A phenylalanine on a helix, with a valine beside it and a tyrosine a little farther along, gives this site an aromatic, water-avoiding patch bordered by charged side chains. The target is a response regulator from Enhydrobacter sp., or possibly one domain of it, and the binder is a 93-residue minibinder. Every structure and outcome here is a model's prediction, and none comes from an experiment.

Target sequence: MASFNNPKAGQDPGRLDGLNILVAEDDFVIAEYVRTVIEWAGGSAIGPAAMVANARTLAMTEPLDGAVLDIQLRDGDAVPIMDLLDSRGVPFVVLTGHAHTVLPNRFHHAPYLAKPFEEAELIRRLAEALEYGRAPLPAWRHMTSRARGNC

Starting binder: MEEIRRLMFRRLAELFGLENTPVMVTHSYDGDRLTTTAVRARSGTRALAVERGGRIYLAAVANGQMTVVEQRPDESSEALFDRFLRAVAEAAQ

Backbone model:
Amino acid sequence: MASFNNPKAGQDPGRLDGLNILVAEDDFVIAEYVRTVIEWAGGSAIGPAAMVANARTLAMTEPLDGAVLDIQLRDGDAVPIMDLLDSRGVPFVVLTGHAHTVLPNRFHHAPYLAKPFEEAELIRRLAEALEYGRAPLPAWRHMTSRARGNC
Amino acid sequence: MEEIRRLMFRRLAELFGLENTPVMVTHSYDGDRLTTTAVRARSGTRALAVERGGRIYLAAVANGQMTVVEQRPDESSEALFDRFLRAVAEAAQ
């Protein structure tokens, strides 16, 4: 049995440390791959959910810091999930297949990631989404009530 | 899935060629049932085995591509792994 090591020297191997990331993806092999990436980076994968209905329930009930969403799920598109996440201030990355789906303008703030993808690209896109949604401007603008509460 | 886990560990060189890069093998469970085994190199997750609905899937990730094979009925774990390695080699061409 191999032991767990954190061999990502020179990178940010805890980049998602302590973060809860929703995964909505109907291809369960891809979903499991994404889960292993999130967990290796220190996060917790919520789901994975293959259905819009299940993902919506998780997005309503779970404490989420971010999300990785396929545009199309088995029972419909992910737009309702994206709207719910936006209303809760939860940033997300959008996964796409070979065929592009046009997203409404209100979601142009979200990074997208084409399938297939490498782990580093997924982490980069997640980090990008997290910075946009949680630290929207230069550091001198981090005067939110949450930041003051942590001092 | 236990036999697949052992094969992934024992045959890592065939999966990654002749590389001597340290690897990490991680496991995930649904209750007491092993459902996912992932093999990670320094550059990230390179292969995984997933059991869902009584079926075993092997996947390899290289150069942004994922090669997936599903276990066939009555296929032994070793035959599945051999077929997986052939599919990975073909995708690399």

The starting binder lays a five-stranded sheet against the target helix that bears F28, V29, E32, Y33, R35, T36 and W40, and also reaches target residues P116 to E119. Each variant is made from, and compared with, the best design so far, called the reference.

The first variant changes R to A at position 5 and R to I at position 42, and it comes out far behind in the prediction. Binder R5, in the first helix, has no steady target contact, while R42, in a loop, hydrogen-bonds to the backbone of target A9. Isoleucine's side chain cannot make that bond, but the variant has no reliable pose, so the cause stays open.

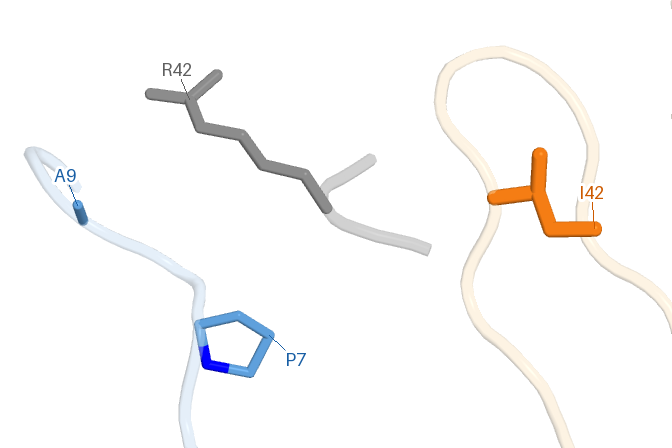
R to I at position 42, overlaid on the earlier pose near target P7 and A9, with the old side chain gray, the new one orange and target residues blue. These views use one predicted model apiece and draw its polar contacts as dashes; some don't hold up in repeat predictions, and the text doesn't count them.

With V to R at position 50 and G to V at position 64, the binder is much less likely to bind, by the model. In the reference, V50 on strand 3 rests against target F28 and E32, and the backbone of loop residue G64 hydrogen-bonds to target F117 and E118. The model cannot place this variant with confidence. A long, charged arginine may crowd the patch, or valine may resist a bend that glycine allows.

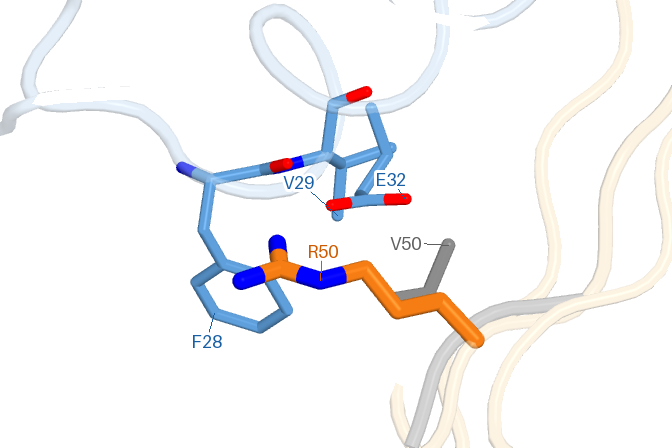
V to R at position 50, overlaid on the earlier pose near target F28, V29 and E32.

Changing H to N at position 27 and S to D at position 77 is predicted to boost binding greatly. Binder H27, on strand 1, has no steady contact, whereas N27 hydrogen-bonds to target E32, an amide pairing naturally with a carboxylate. Position 77, in the second helix, makes no steady contact either way. The pose shifts: binder V25 meets target R35, and binder Y29 bonds to the backbone of target E25 and D26, while G64 loses its bond to target F117. N27 is the likelier contributor, though it is not tested alone. This variant becomes the reference.

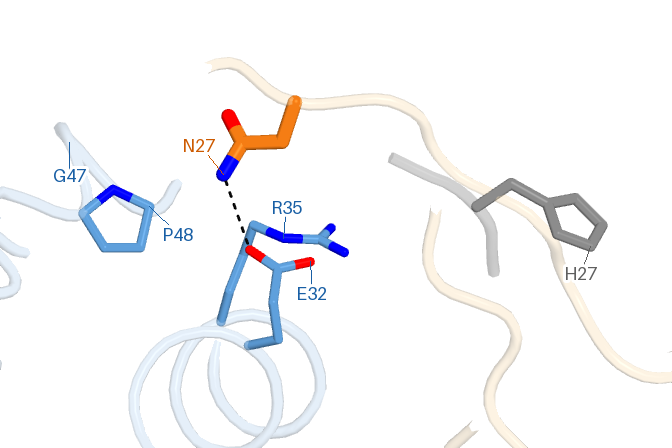
H to N at position 27 near target E32 and R35, with the old binder overlaid on the new pose.

V to T at position 25 is computed to be favorable. On strand 1, valine only leans against target R35. Threonine has nearly the same shape but adds a hydroxyl, which hydrogen-bonds to the arginine and probably accounts for the gain. Elsewhere, binder T45 gives up its contacts with target Y33 and E119, and binder R46 settles against target Y33 and T36. The reference now carries T25 as well as N27 and D77.

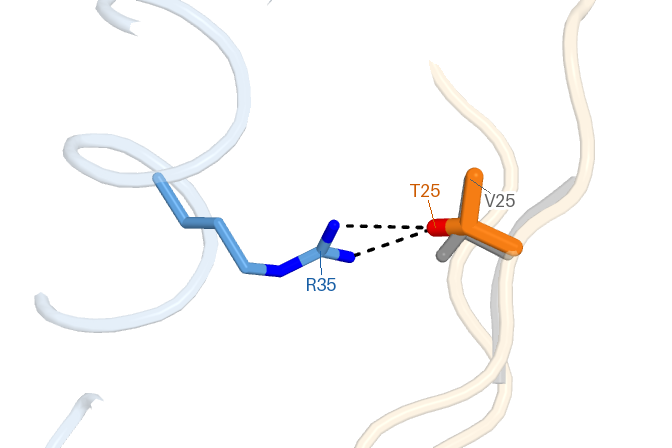
V to T at position 25, beside target R35.

For Y to S at position 29 with V to I at position 68, the predicted effect is strongly negative. Binder Y29, on strand 1, bonds to the backbone of target E25 and D26 and lies against target F28, A31, P48 and A50. Serine merely grazes P48. On strand 5, I68 still touches target V29, as valine does. The pose shifts and the hydrogen bonds of binder T25 and N27 disappear, which suggests that the tyrosine helps hold strand 1 in place.

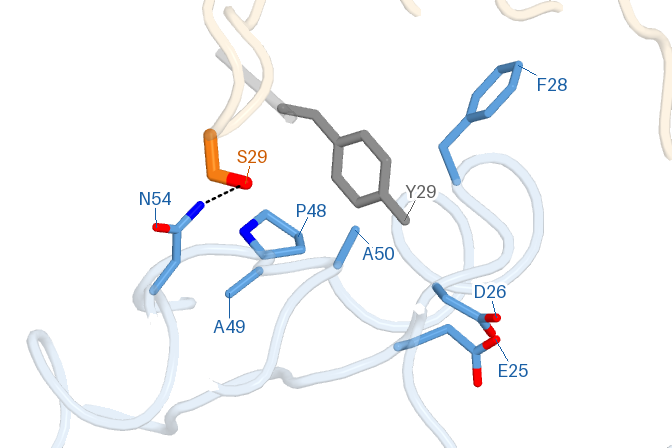
Y to S at position 29, near target E25, D26, F28, P48 and A50.

Y to I at position 57 comes out behind in the prediction. On strand 4, tyrosine contacts target F28, and isoleucine contacts both F28 and V29, so the local contacts do not explain the loss. An aromatic ring may suit the phenylalanine better. Farther off, binder R46 loses its packing on target Y33 and T36.

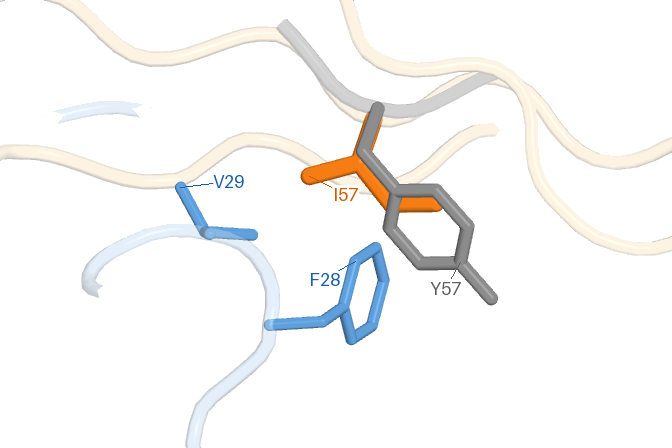
Y to I at position 57, beside target F28 and V29.

Together, D to I at position 30 and M to V at position 66 are predicted to diminish binding sharply. Binder D30, in a loop, touches target A50 and forms a salt bridge with target R74. Uncharged isoleucine cannot form that bridge and instead lies against target P48 and A49. On strand 5, M66 spans target I30 and Y33, but the shorter valine reaches only Y33. Either loss could matter.

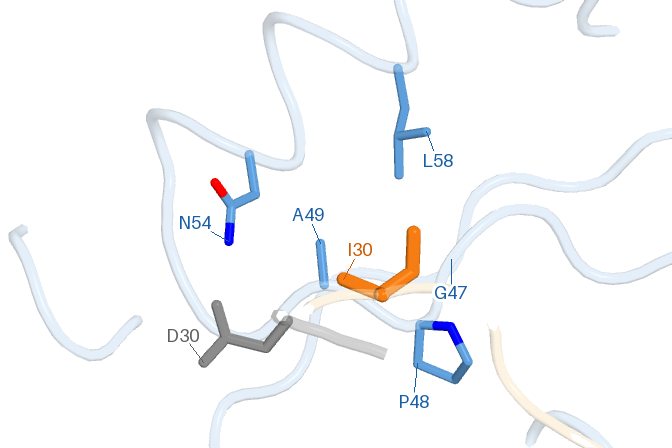
D to I at position 30 near target P48 and A49, with the old binder overlaid on the new pose.

L to D at position 34 plus R to V at position 40 is computed to be highly unfavorable. Both lie on strand 2. Binder L34 covers target F28 and E32, and binder R40 rests on target W40 and forms a salt bridge with E119. Neither replacement holds a steady contact, and the pose moves. Aspartate may be repelled by target E32, while valine lacks arginine's reach and charge.

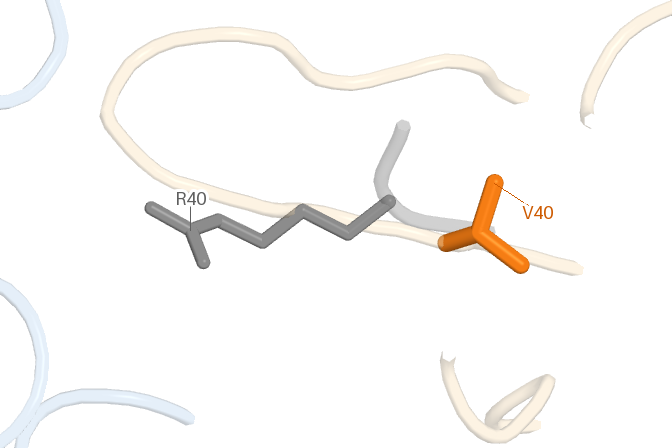
R to V at position 40, with the old binder overlaid on the new pose and no target residue close enough to draw.

After L to E at position 48, the design is far less likely to bind, by the model. Binder L48, on strand 3, sits against target E32 and Y33, and with glutamate no dependable pose emerges. Burying one negative charge next to another is the probable cost.

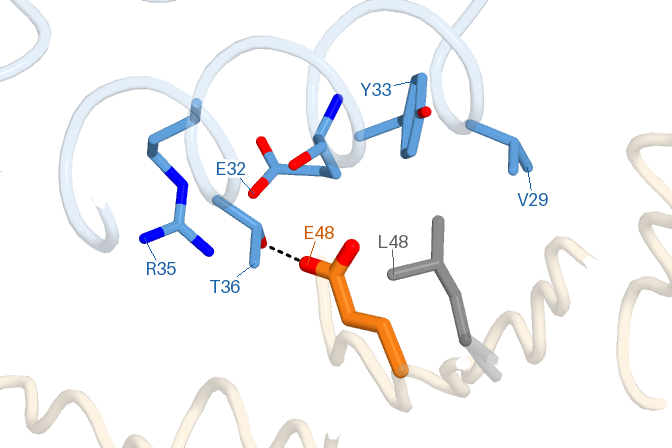
L to E at position 48, near target V29, E32, Y33 and T36.

D to E at position 30 leaves predicted binding about the same. Glutamate keeps both the contact with target A50 and the salt bridge to R74, so this loop seems to accept either length of acid. The reference keeps D30.

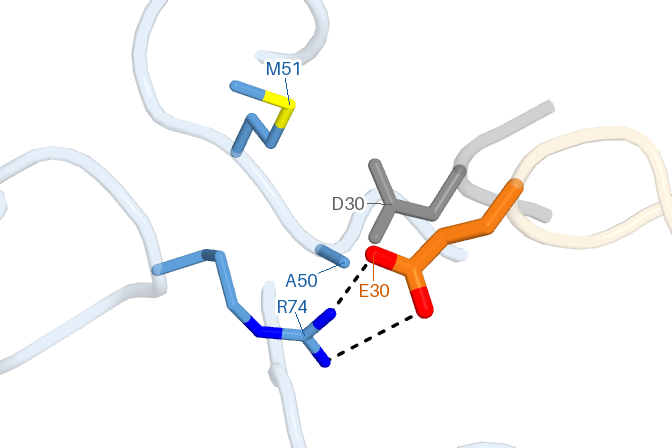
D to E at position 30, near target A50, M51 and R74.

A variant with L to K at position 34 and V to Y at position 68 falls far behind in the prediction. Binder K34 still touches target F28 and E32, and Y68 keeps target V29 while adding a hydrogen bond to target D27. Yet the pose shifts, and binder T25 and N27 lose their hydrogen bonds. A new contact can apparently cost more elsewhere than it earns, though the two changes cannot be separated.

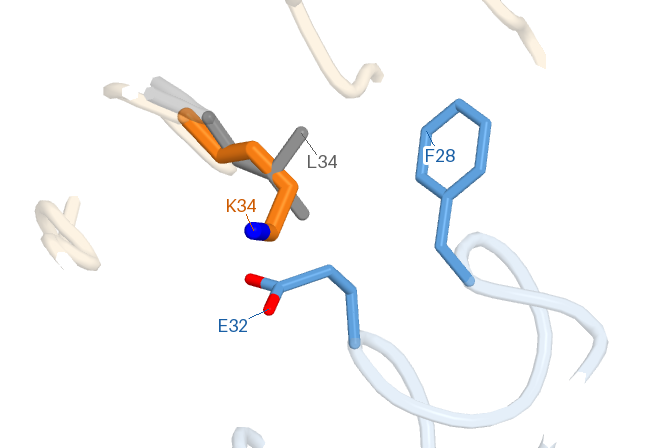
L to K at position 34, beside target F28 and E32.

The predicted effect of T to N at position 21 is neutral. This loop position goes from no steady contact to a backbone hydrogen bond with target W40. Binder V23 also meets W40, while R46 leaves target T36. These small trades may cancel, and the change is not kept.

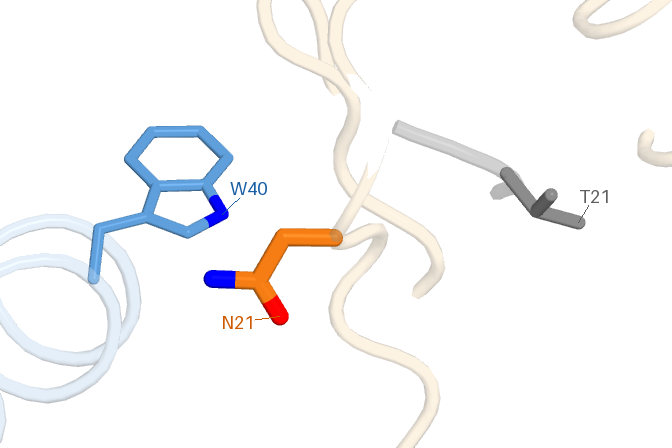
T to N at position 21 near target W40, with the old binder overlaid on the new pose.

R to H at position 52 with V to I at position 61 is predicted to diminish binding. On strand 3, histidine touches target F28 just as arginine does. On strand 4, valine contacts target Y33 and E118, but isoleucine retains only Y33. Binder D30 also trades its salt bridge to target R74 for bonds to the target backbone, so these modest changes may unsettle the wider fit.

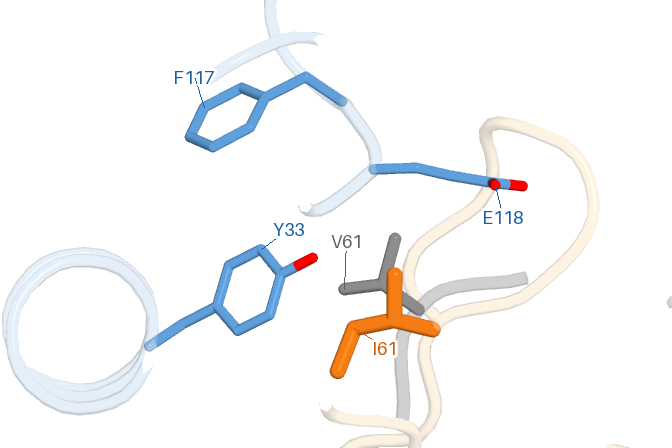
V to I at position 61, near target Y33, F117 and E118.

E to L at position 19 with L to V at position 48 comes out level in the prediction. Binder E19, in a loop, only brushes target W40, and leucine makes no steady contact. V48 keeps target Y33 but lets go of E32. Set beside the glutamate result, this suggests that nonpolar character matters more than exact size at position 48. The reference stays unchanged.

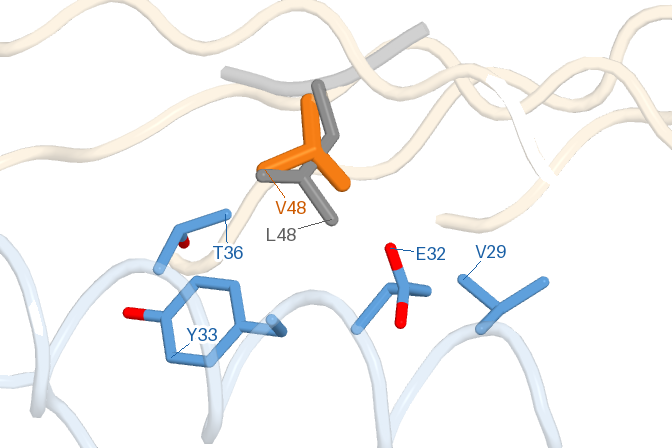
L to V at position 48, near target V29, E32, Y33 and T36.

A to E at position 59 has a large negative predicted effect. On strand 4, alanine is just within reach of target V29, whereas glutamate presses against V29 and Y33. The added contact probably buries a charge against a surface that offers it no partner.

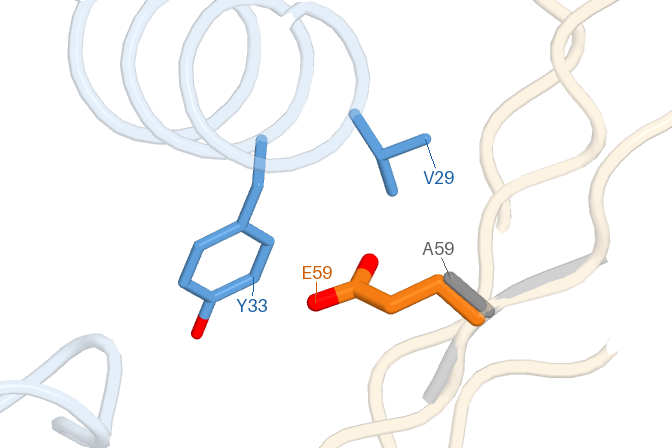
A to E at position 59, beside target V29 and Y33.

Y to G at position 57 is computed to be unfavorable. Where tyrosine rests on target F28, glycine hardly reaches F28 or V29, and binder R46 again loses target Y33. Since both isoleucine and glycine fall short, the ring itself may be what counts.

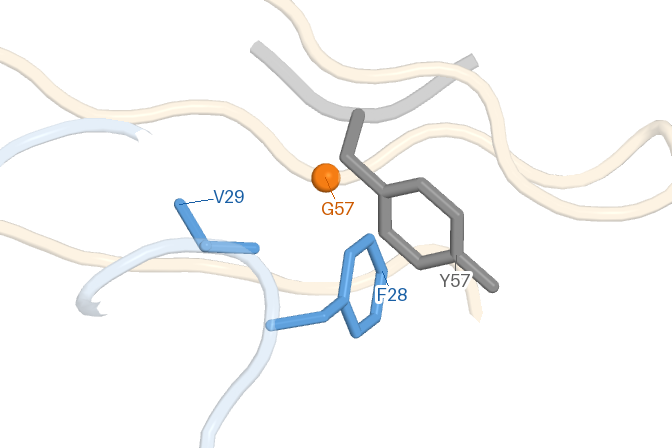
Y to G at position 57, beside target F28 and V29.

Y to N at position 29 makes the design less likely to bind, by the model. Asparagine loses tyrosine's bonds to the backbone of target E25 and D26 and only skims target F28, A31 and P48 to A50. Binder D30 also loses its salt bridge to target R74. Like serine, asparagine seems too short to do the tyrosine's work.

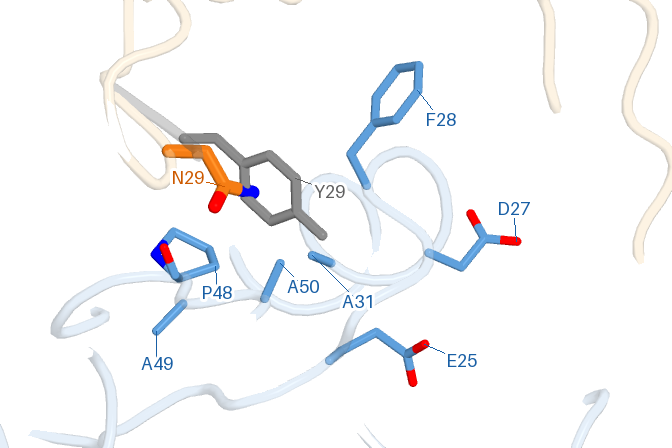
Y to N at position 29, near target E25, F28, A31, P48 and A50.

The best design overall carries V to T at position 25, H to N at position 27 and S to D at position 77. It comes out far ahead of the start in the prediction, with a confidently modelled interface.

Final binder: MEEIRRLMFRRLAELFGLENTPVMTTNSYDGDRLTTTAVRARSGTRALAVERGGRIYLAAVANGQMTVVEQRPDESDEALFDRFLRAVAEAAQ

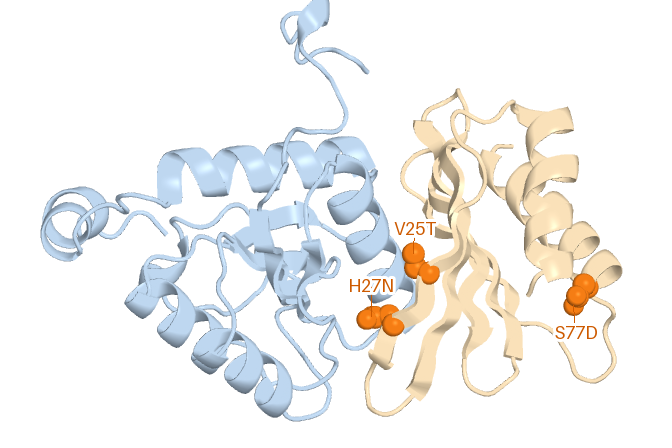
The final complex, with the target pale blue, the binder pale orange and the side chains that differ from the start as orange spheres.

For this target, the predictions favor compact polar side chains on binder strand 1, with T25 bonding to target R35 and N27 to target E32. They favor tyrosine at binder position 29, for its packing and backbone bonds, and at position 57, against target F28. At binder position 30, either acid pairs with target R74.

Over target F28, V29, E32 and Y33, the favored surface is nonpolar: leucine or valine at binder position 48 and a small alanine at 59. Binder L34, V50, V61, M66 and V68 complete that surface, and binder R40 and R46 lie on target W40 and pair with E119, although none of these is tested alone. The predictions argue against new charges in the nonpolar center, against shrinking either tyrosine, and against extra contacts that cost strand 1 its hydrogen bonds.